A minibinder against the bacterial protein ApaG

The binder covers a mostly β-stranded surface of its target. Side by side on that surface lie a greasy patch, a run of strand residues with backbone free to pair, a short helical turn rich in polar groups, and a few acidic side chains. The target is the Co2+/Mg2+ efflux protein ApaG from Alteromonadaceae, and the binder is a minibinder of 67 residues. The structures and outcomes told here are computed by a structural model; they are likely, but no experiment has verified them.

Target sequence: MTLADDIKISVVTQLLENQSVPAENRYAFAYTIHMRNLSHYTVQLRNRYWQITNGNNKTHEVSGAGVVGEEPILEPNGEYTYTSGAVLDTPVGSMQGHFEFEDPTGNMFLVPVPIFSFIKANSVN

Starting binder sequence: MIIIIRRRNGEEEVYRDPNEEQVKEAYRIALESLGFPVSEEDLDELAAKFLRQPEREGDRRKWVVRQ

The starting binder touches the target with two helices, the loops that follow them, and two strands. The loop after its first helix puts Phe36 against the target's Leu16, Ala28, Gly85 and Val87. Its second helix runs past the target's Gln14 and Glu17. Its last strand pairs with the target strand around Thr81, while Arg6 and Arg66 both form salt bridges with the target's Glu70. All replacements below are in the binder, and each trial starts from the working design, the best found so far.

Trial 1 combines p.Phe36Ser and p.Val38Tyr, and the pair is expected to reduce affinity greatly. In the working design, Phe36 fills the greasy patch and Val38 rests on the target's Leu16. The model cannot place the variant with confidence, so its new contacts are unknown. A small polar serine probably suits the greasy patch poorly, but the two changes are not separated. The working design stays.

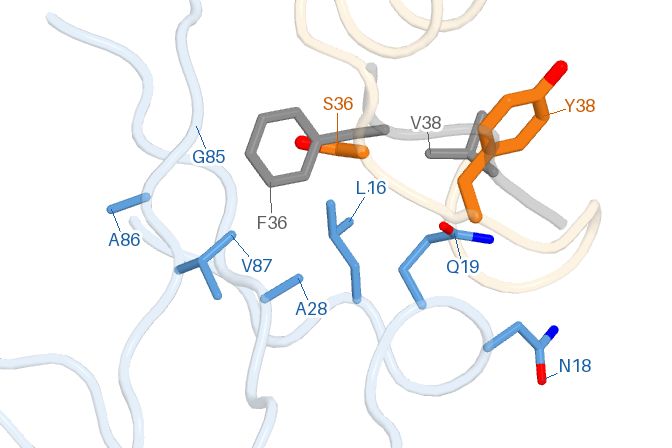
Close-up of p.Phe36Ser and p.Val38Tyr, the variant laid onto the earlier design's pose, with old side chains gray, new ones orange, and target residues Leu16, Asn18, Gln19, Ala28, Gly85, Ala86 and Val87 blue. These views use one predicted model apiece and draw its polar contacts as dashes; the discussion ignores those that don't recur across predictions.

Trial 2 pairs p.Arg60Leu with p.Lys62His. Computed binding goes down sharply, and the working design is kept. Arg60 lies along the target's Glu79, and Lys62 pairs backbone to backbone with the target's Thr81. The variant's placement is again uncertain. Leucine has no charge to offer Glu79, which may contribute, though the share of each replacement is unknown.

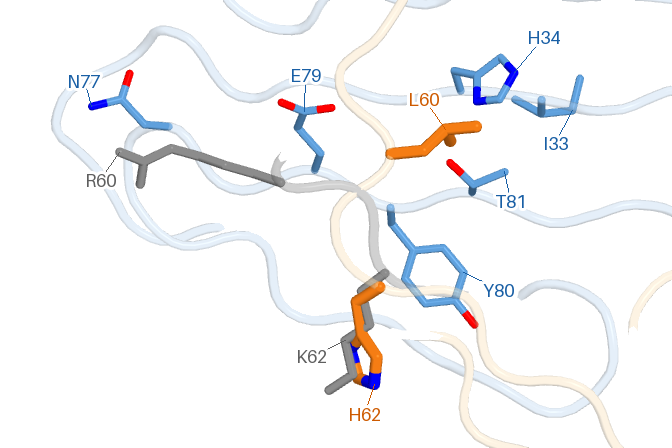
Close-up of p.Arg60Leu and p.Lys62His, the variant laid onto the earlier design's pose, with target residues Ile33, His34, Asn77, Glu79, Tyr80 and Thr81.

Trial 3 joins p.Pro37Tyr in the loop to p.Trp63Phe in the last strand, and the predicted effect is close to neutral. The working design is not replaced. Tyr37 keeps the backbone hydrogen bond to the target's Gln19 but loses the packing there. Phe63 still lies on the target's Thr81, Tyr82 and Thr83, as Trp63 did, probably because one aromatic ring can stand in for another.

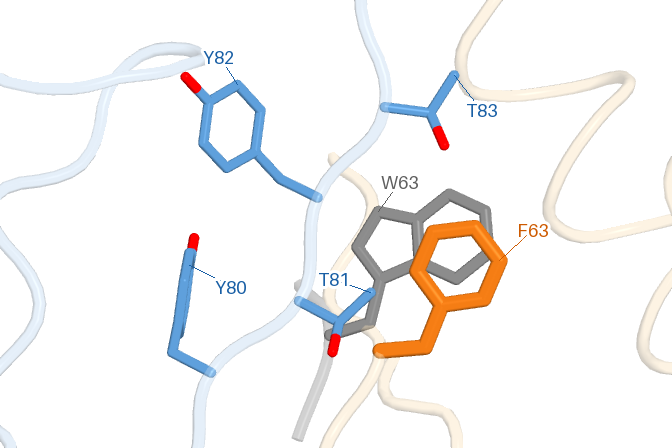
Close-up of p.Trp63Phe with target residues Tyr80, Thr81, Tyr82 and Thr83.

Trial 4 makes one replacement, p.Arg66Tyr, and it is predicted to diminish binding severely. Arg66 holds the target's Glu70 by a salt bridge and also rests on Gly69. Tyr66 stays against Glu70 and hydrogen-bonds to it, but a neutral side chain cannot form the salt bridge, which is the likely cost. The arginine remains in the working design.

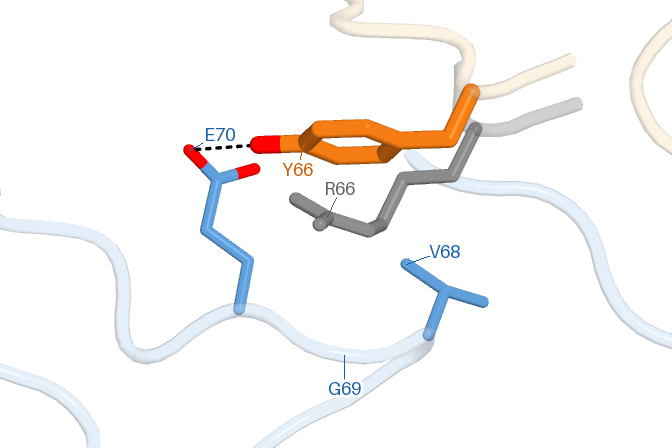
Close-up of p.Arg66Tyr with target residues Val68, Gly69 and Glu70.

Trial 5 brings in p.Asp42Gly and p.Gln53Ala, a combination computed to be highly unfavorable. Asp42, in the second helix, hydrogen-bonds through its side chain to the backbone of the target's Glu17, and Gln53 hydrogen-bonds to the target's His34. Neither glycine nor alanine has a side chain able to replace those bonds. The modelled pose is too unsure to show what takes their place, and the working design stands.

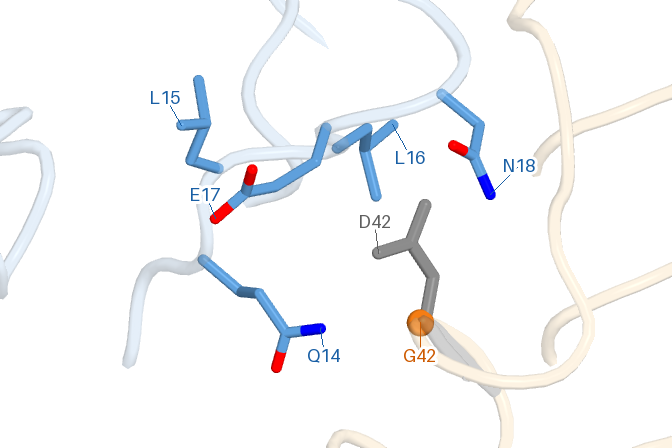
Close-up of p.Asp42Gly, the variant laid onto the earlier design's pose, with target residues Gln14, Leu15, Leu16, Glu17 and Asn18.

Trial 6 tests p.Pro37Arg with p.Glu41Val, and the predicted effect is strongly negative. Arg37 keeps the backbone hydrogen bond to the target's Gln19 and loses the packing, just as Tyr37 does in trial 3 without such a penalty. Position 41 has no steady contact with the target before or after. The contacts therefore do not explain the size of the drop, and the working design is unchanged.

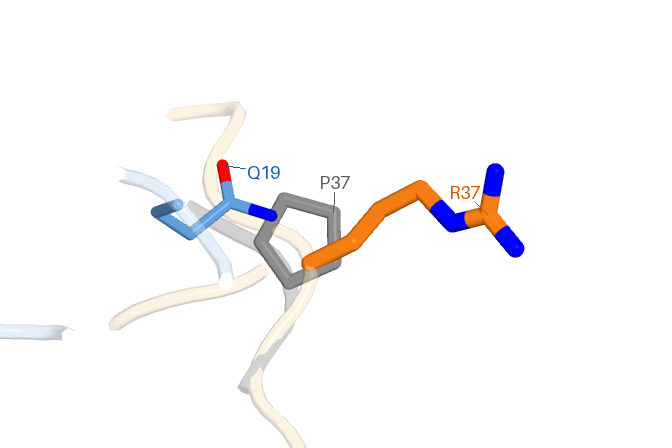
Close-up of p.Pro37Arg with target residue Gln19.

Trial 7 sets p.Arg6Lys beside p.Pro37Tyr. Computed binding hardly moves, so the working design carries on as it is. Lys6 keeps the salt bridge with the target's Glu70, as expected when one positive side chain replaces another. Tyr37 again holds Gln19 through its backbone alone.

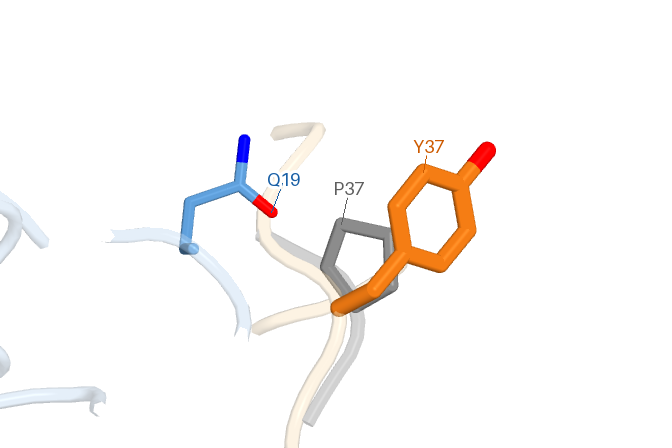
Close-up of p.Pro37Tyr with target residue Gln19.

Trial 8 introduces two glutamates, p.Gln22Glu and p.Arg56Glu, and together they are expected to reduce affinity by a wide margin. Gln22 has no steady contact with the target, whereas Arg56 forms a salt bridge with the target's Glu79. A glutamate at position 56 would probably repel Glu79 instead. No reliable pose emerges to confirm this, and the working design is retained.

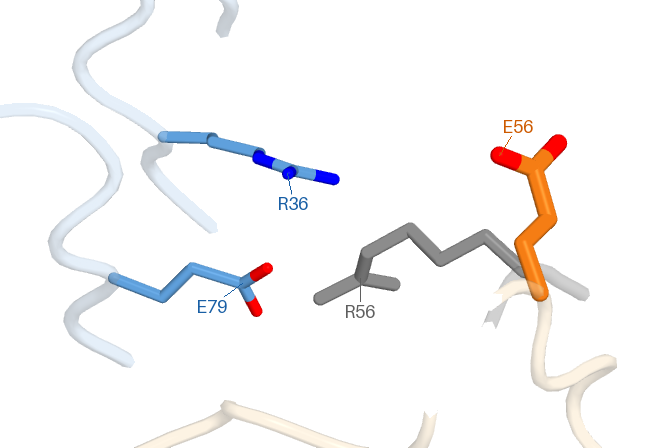
Close-up of p.Arg56Glu with target residues Arg36 and Glu79.

Trial 9 is the single replacement p.Tyr27Pro, which is computed to be very unfavorable. Tyr27 sits in the first helix, where it hydrogen-bonds to the target's Thr32 and lies on Thr83. Proline has no hydroxyl or aromatic ring, and it tends to disturb helices, so both the contact and the helix may suffer. The model gives no dependable position for the variant. The tyrosine stays.

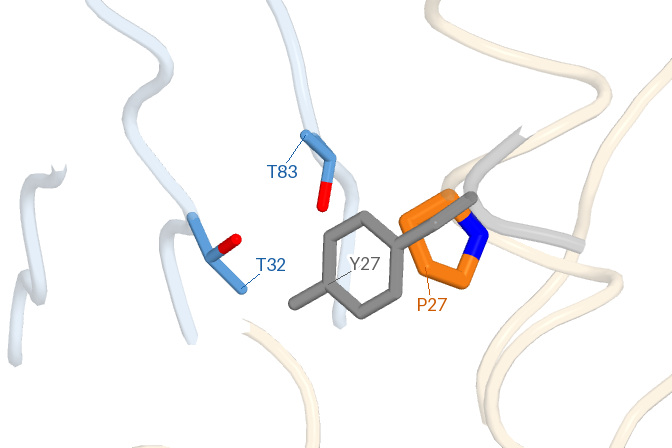
Close-up of p.Tyr27Pro with target residues Thr32 and Thr83.

Trial 10 couples p.Lys49Ala with p.Arg66Pro, and binding is predicted to fall steeply. Lys49 reaches the target's Val12, Thr13 and Gln14, hydrogen-bonding to the last two; Ala49 is left with only a faint touch on Gln14. Pro66 moves onto the target's Val68 and gives up the salt bridge with Glu70. Both sites lose polar contacts, so the blame cannot be divided. The working design holds.

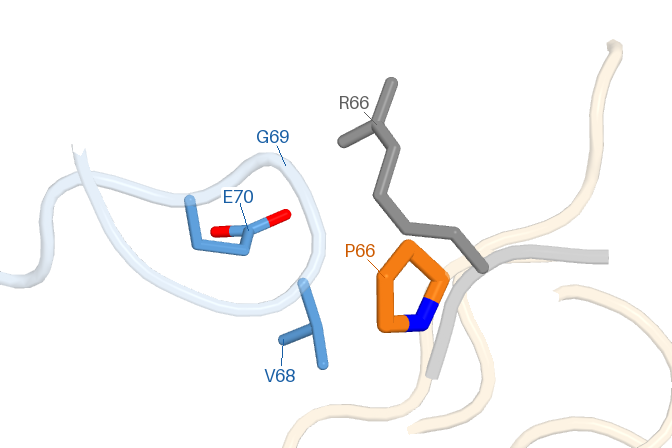
Close-up of p.Arg66Pro with target residues Val68, Gly69 and Glu70.

Trial 11 places two leucines, p.Pro37Leu and p.Asp42Leu, and the predicted effect is heavily negative. Leu37 keeps its backbone hydrogen bonding, now to the target's Asn18 as well as Gln19. Leu42 still lies on the target's Leu16 but no longer hydrogen-bonds to Gln14 or Glu17. A greasy side chain cannot replace aspartate's polar contacts, which is a plausible reason, though the pair is untested as singles here. The working design does not change.

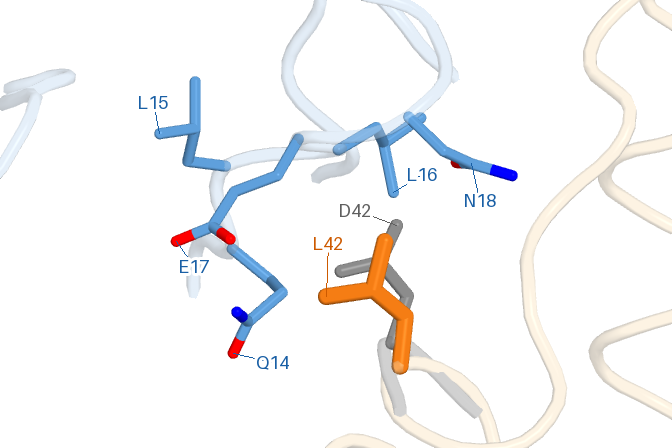
Close-up of p.Asp42Leu with target residues Gln14, Leu15, Leu16, Glu17 and Asn18.

Trial 12 changes one residue of the second helix, p.Glu45Lys, and it is predicted to boost binding. This variant becomes the working design. Lys45 rests on the target's Gln14 just as Glu45 did. Nearby, Asp42 gives up its backbone hydrogen bond to Gln14, settles against the target's Glu17, and gains a side-chain hydrogen bond to the backbone of Asn18. A positive charge may simply suit the neighborhood of acidic Glu17 better than a negative one, although no salt bridge is modelled.

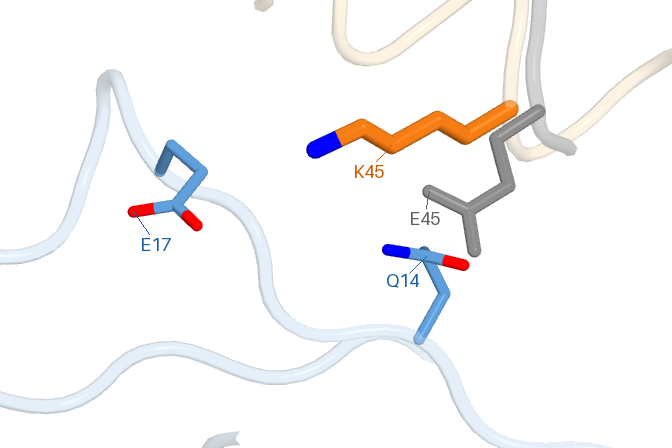
Close-up of p.Glu45Lys with target residues Gln14 and Glu17.

Trial 13 puts p.Arg6Lys and p.Trp63Phe together on that design, and the pair is expected to enhance affinity. Both are carried forward. Lys6 keeps the salt bridge with the target's Glu70 and packs against it too; Phe63 keeps the tryptophan's contacts with Thr81, Tyr82 and Thr83. Asp59 no longer sits near the target's Glu79, and losing that repulsion may help. Arg60 also loses its contacts with the target's Asn77, and the trial does not show which replacement matters more.

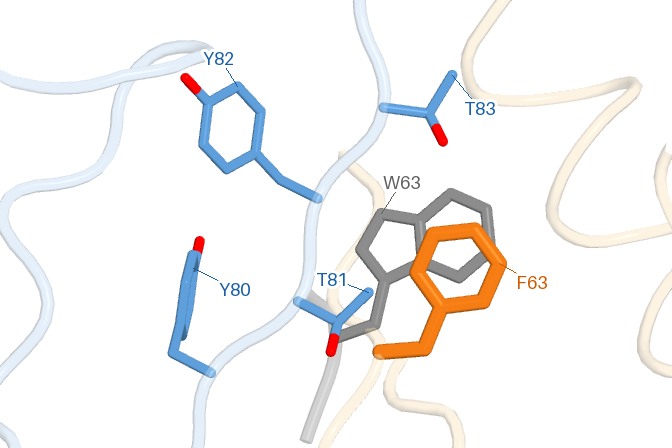
Close-up of p.Trp63Phe with target residues Tyr80, Thr81, Tyr82 and Thr83.

Trial 14 returns to position 42 with p.Asp42Ser alone, and computed binding drops greatly. Asp42 now hydrogen-bonds to the backbone of the target's Glu17 and Asn18. Ser42 only grazes Leu15, Leu16 and Glu17 and makes neither bond, probably because it is smaller and uncharged. The working design keeps its aspartate.

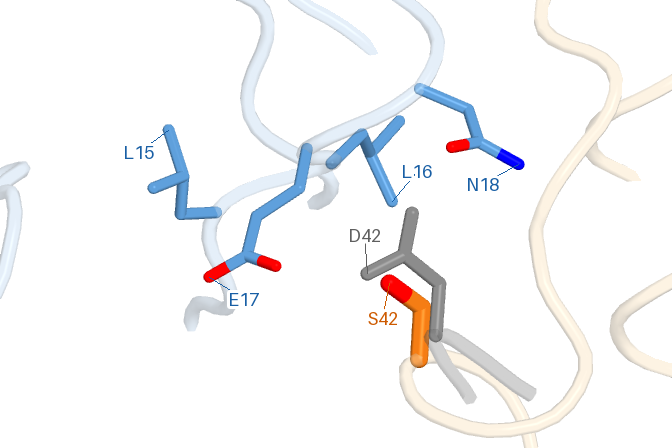
Close-up of p.Asp42Ser with target residues Leu15, Leu16, Glu17 and Asn18.

Trial 15 unites p.Phe36Ile and p.Arg66Gln, which are together computed to be severely unfavorable. Ile36 stays on the target's Gly85 but leaves Leu16, Gln19, Ala28 and Val87. Gln66 has only a glancing contact with Val68 and Gly69, and the salt bridge with Glu70 is gone. A smaller greasy side chain and a lost charge could each do harm. The working design remains.

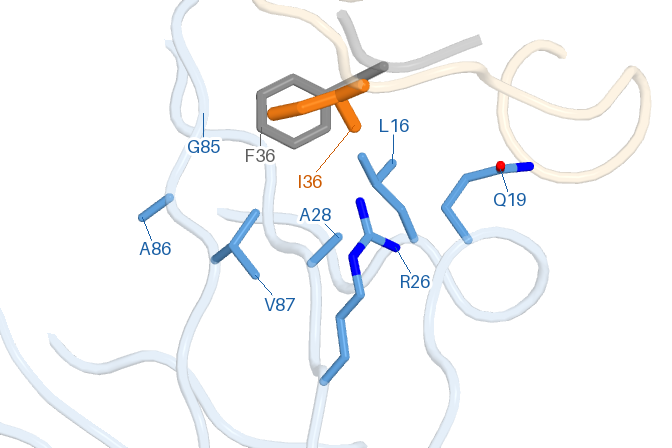
Close-up of p.Phe36Ile with target residues Leu16, Gln19, Arg26, Ala28, Gly85, Ala86 and Val87.

Trial 16 substitutes p.Val64Arg in the last strand, and it is predicted to diminish binding markedly. Arg64 keeps the strand pairing with the target's Thr81 and the packing on Tyr80, and adds a salt bridge with Glu70. Lys6 and Arg66, however, both lose theirs. The new charge seems to compete for a single acidic partner rather than add to the interface. Valine is retained in the working design.

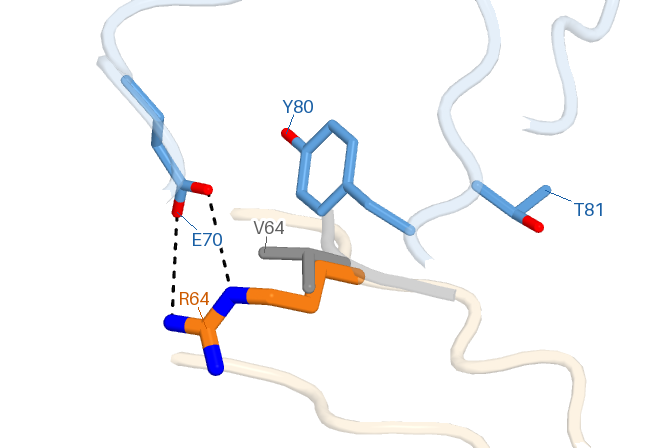
Close-up of p.Val64Arg with target residues Glu70, Tyr80 and Thr81.

Trial 17 tries p.Phe36Arg by itself, and the predicted effect is large and negative. Arg36 gains a backbone hydrogen bond to the target's Gln19, but the packing of Phe36 disappears and the new side chain lies near the target's Arg26. A positive charge beside another, in place of a greasy ring, is a likely cause. The working design still has Phe36.

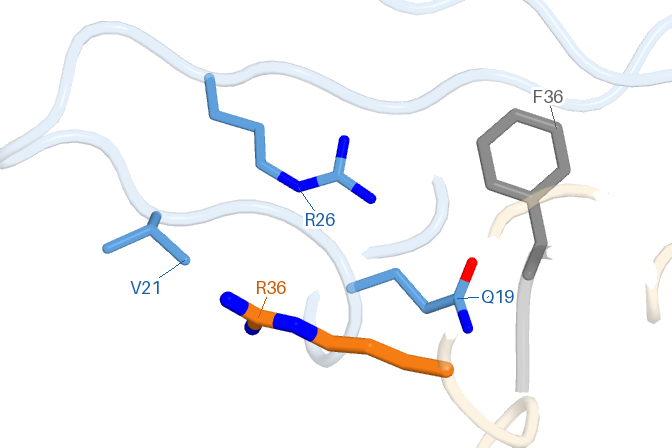
Close-up of p.Phe36Arg, the old binder laid onto the new pose, with target residues Gln19, Val21 and Arg26.

Trial 18 swaps a second-helix aromatic, p.Phe50Ser, and is expected to reduce affinity, though less drastically than trial 17. Phe50 packs on the target's His34, while Ser50 has no steady contact, presumably because it is too small. Tyr27 also loses its hydrogen bond to the target's Thr32. The working design is left alone.

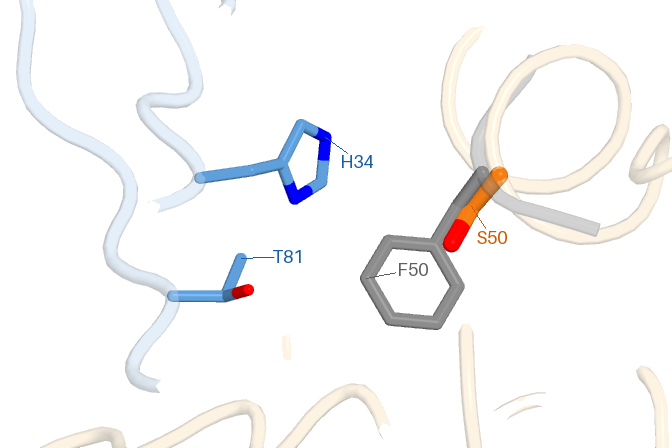
Close-up of p.Phe50Ser with target residues His34 and Thr81.

Trial 19 merges p.Asp42Gln with p.Arg66Ala, and computed binding goes down heavily. Gln42 still hydrogen-bonds to the target's backbone, at Leu15 and Glu17, and still touches Leu16. Ala66 has no steady contact and cannot replace the salt bridge with Glu70. That loss is a likely contributor, but the glutamine's share stays open. The working design is not displaced.

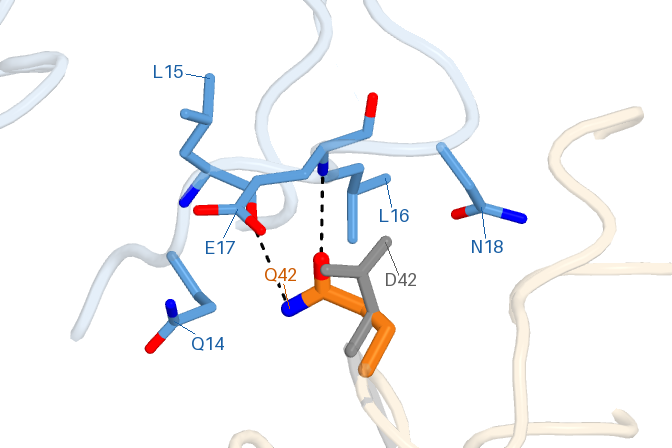
Close-up of p.Asp42Gln with target residues Gln14, Leu15, Leu16, Glu17 and Asn18.

The best design overall is therefore the one from trial 13, carrying p.Arg6Lys, p.Glu45Lys and p.Trp63Phe. Its computed binding is far stronger than that of the starting binder.

Final binder sequence: MIIIIKRRNGEEEVYRDPNEEQVKEAYRIALESLGFPVSEEDLDKLAAKFLRQPEREGDRRKFVVRQ

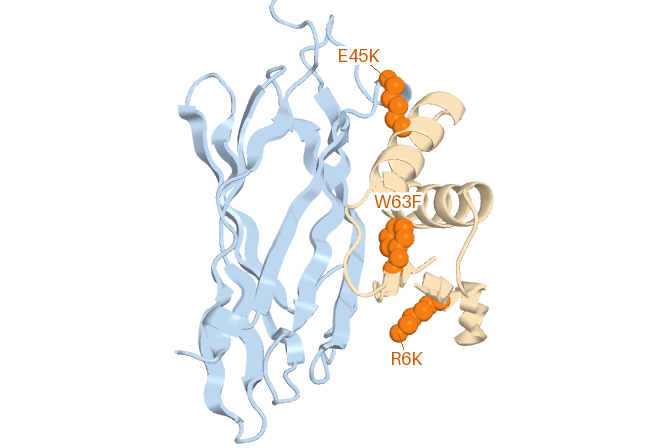
The whole final complex, with the target pale blue, the binder pale orange, and the side chains that differ from the start shown as orange spheres.

The predictions favor a binder that matches each part of this surface with its own chemistry. The greasy patch around the target's Leu16, Ala28, Gly85 and Val87 wants a large aromatic side chain at position 36: arginine alone fares badly there, and serine and isoleucine fail in pairs. Position 42 favors aspartate, which reaches the backbone near Glu17 and Asn18. Serine alone is costly, and glycine, leucine and glutamine all appear in losing pairs.

The target's Glu70 wants positive charge from positions 6 and 66. Lysine serves at position 6; at position 66, tyrosine alone is harmful, and the other neutral replacements fail in company. A further positive charge at position 64 is predicted to hurt, so valine is the better choice. Lysine at position 45 helps by itself, while aromatic residues suit positions 27, 50 and 63, with phenylalanine acceptable at 63.

Other positions are less settled. Tyrosine at position 37 looks tolerable, while arginine and leucine there are seen only in losing pairs. Lys49, Gln53, Arg56, Arg60 and Lys62 are also changed only in losing pairs, so keeping them is the cautious course. Above all, the predictions advise against small or charged side chains in the greasy patch, loss of the charges facing Glu70, and proline in the first helix.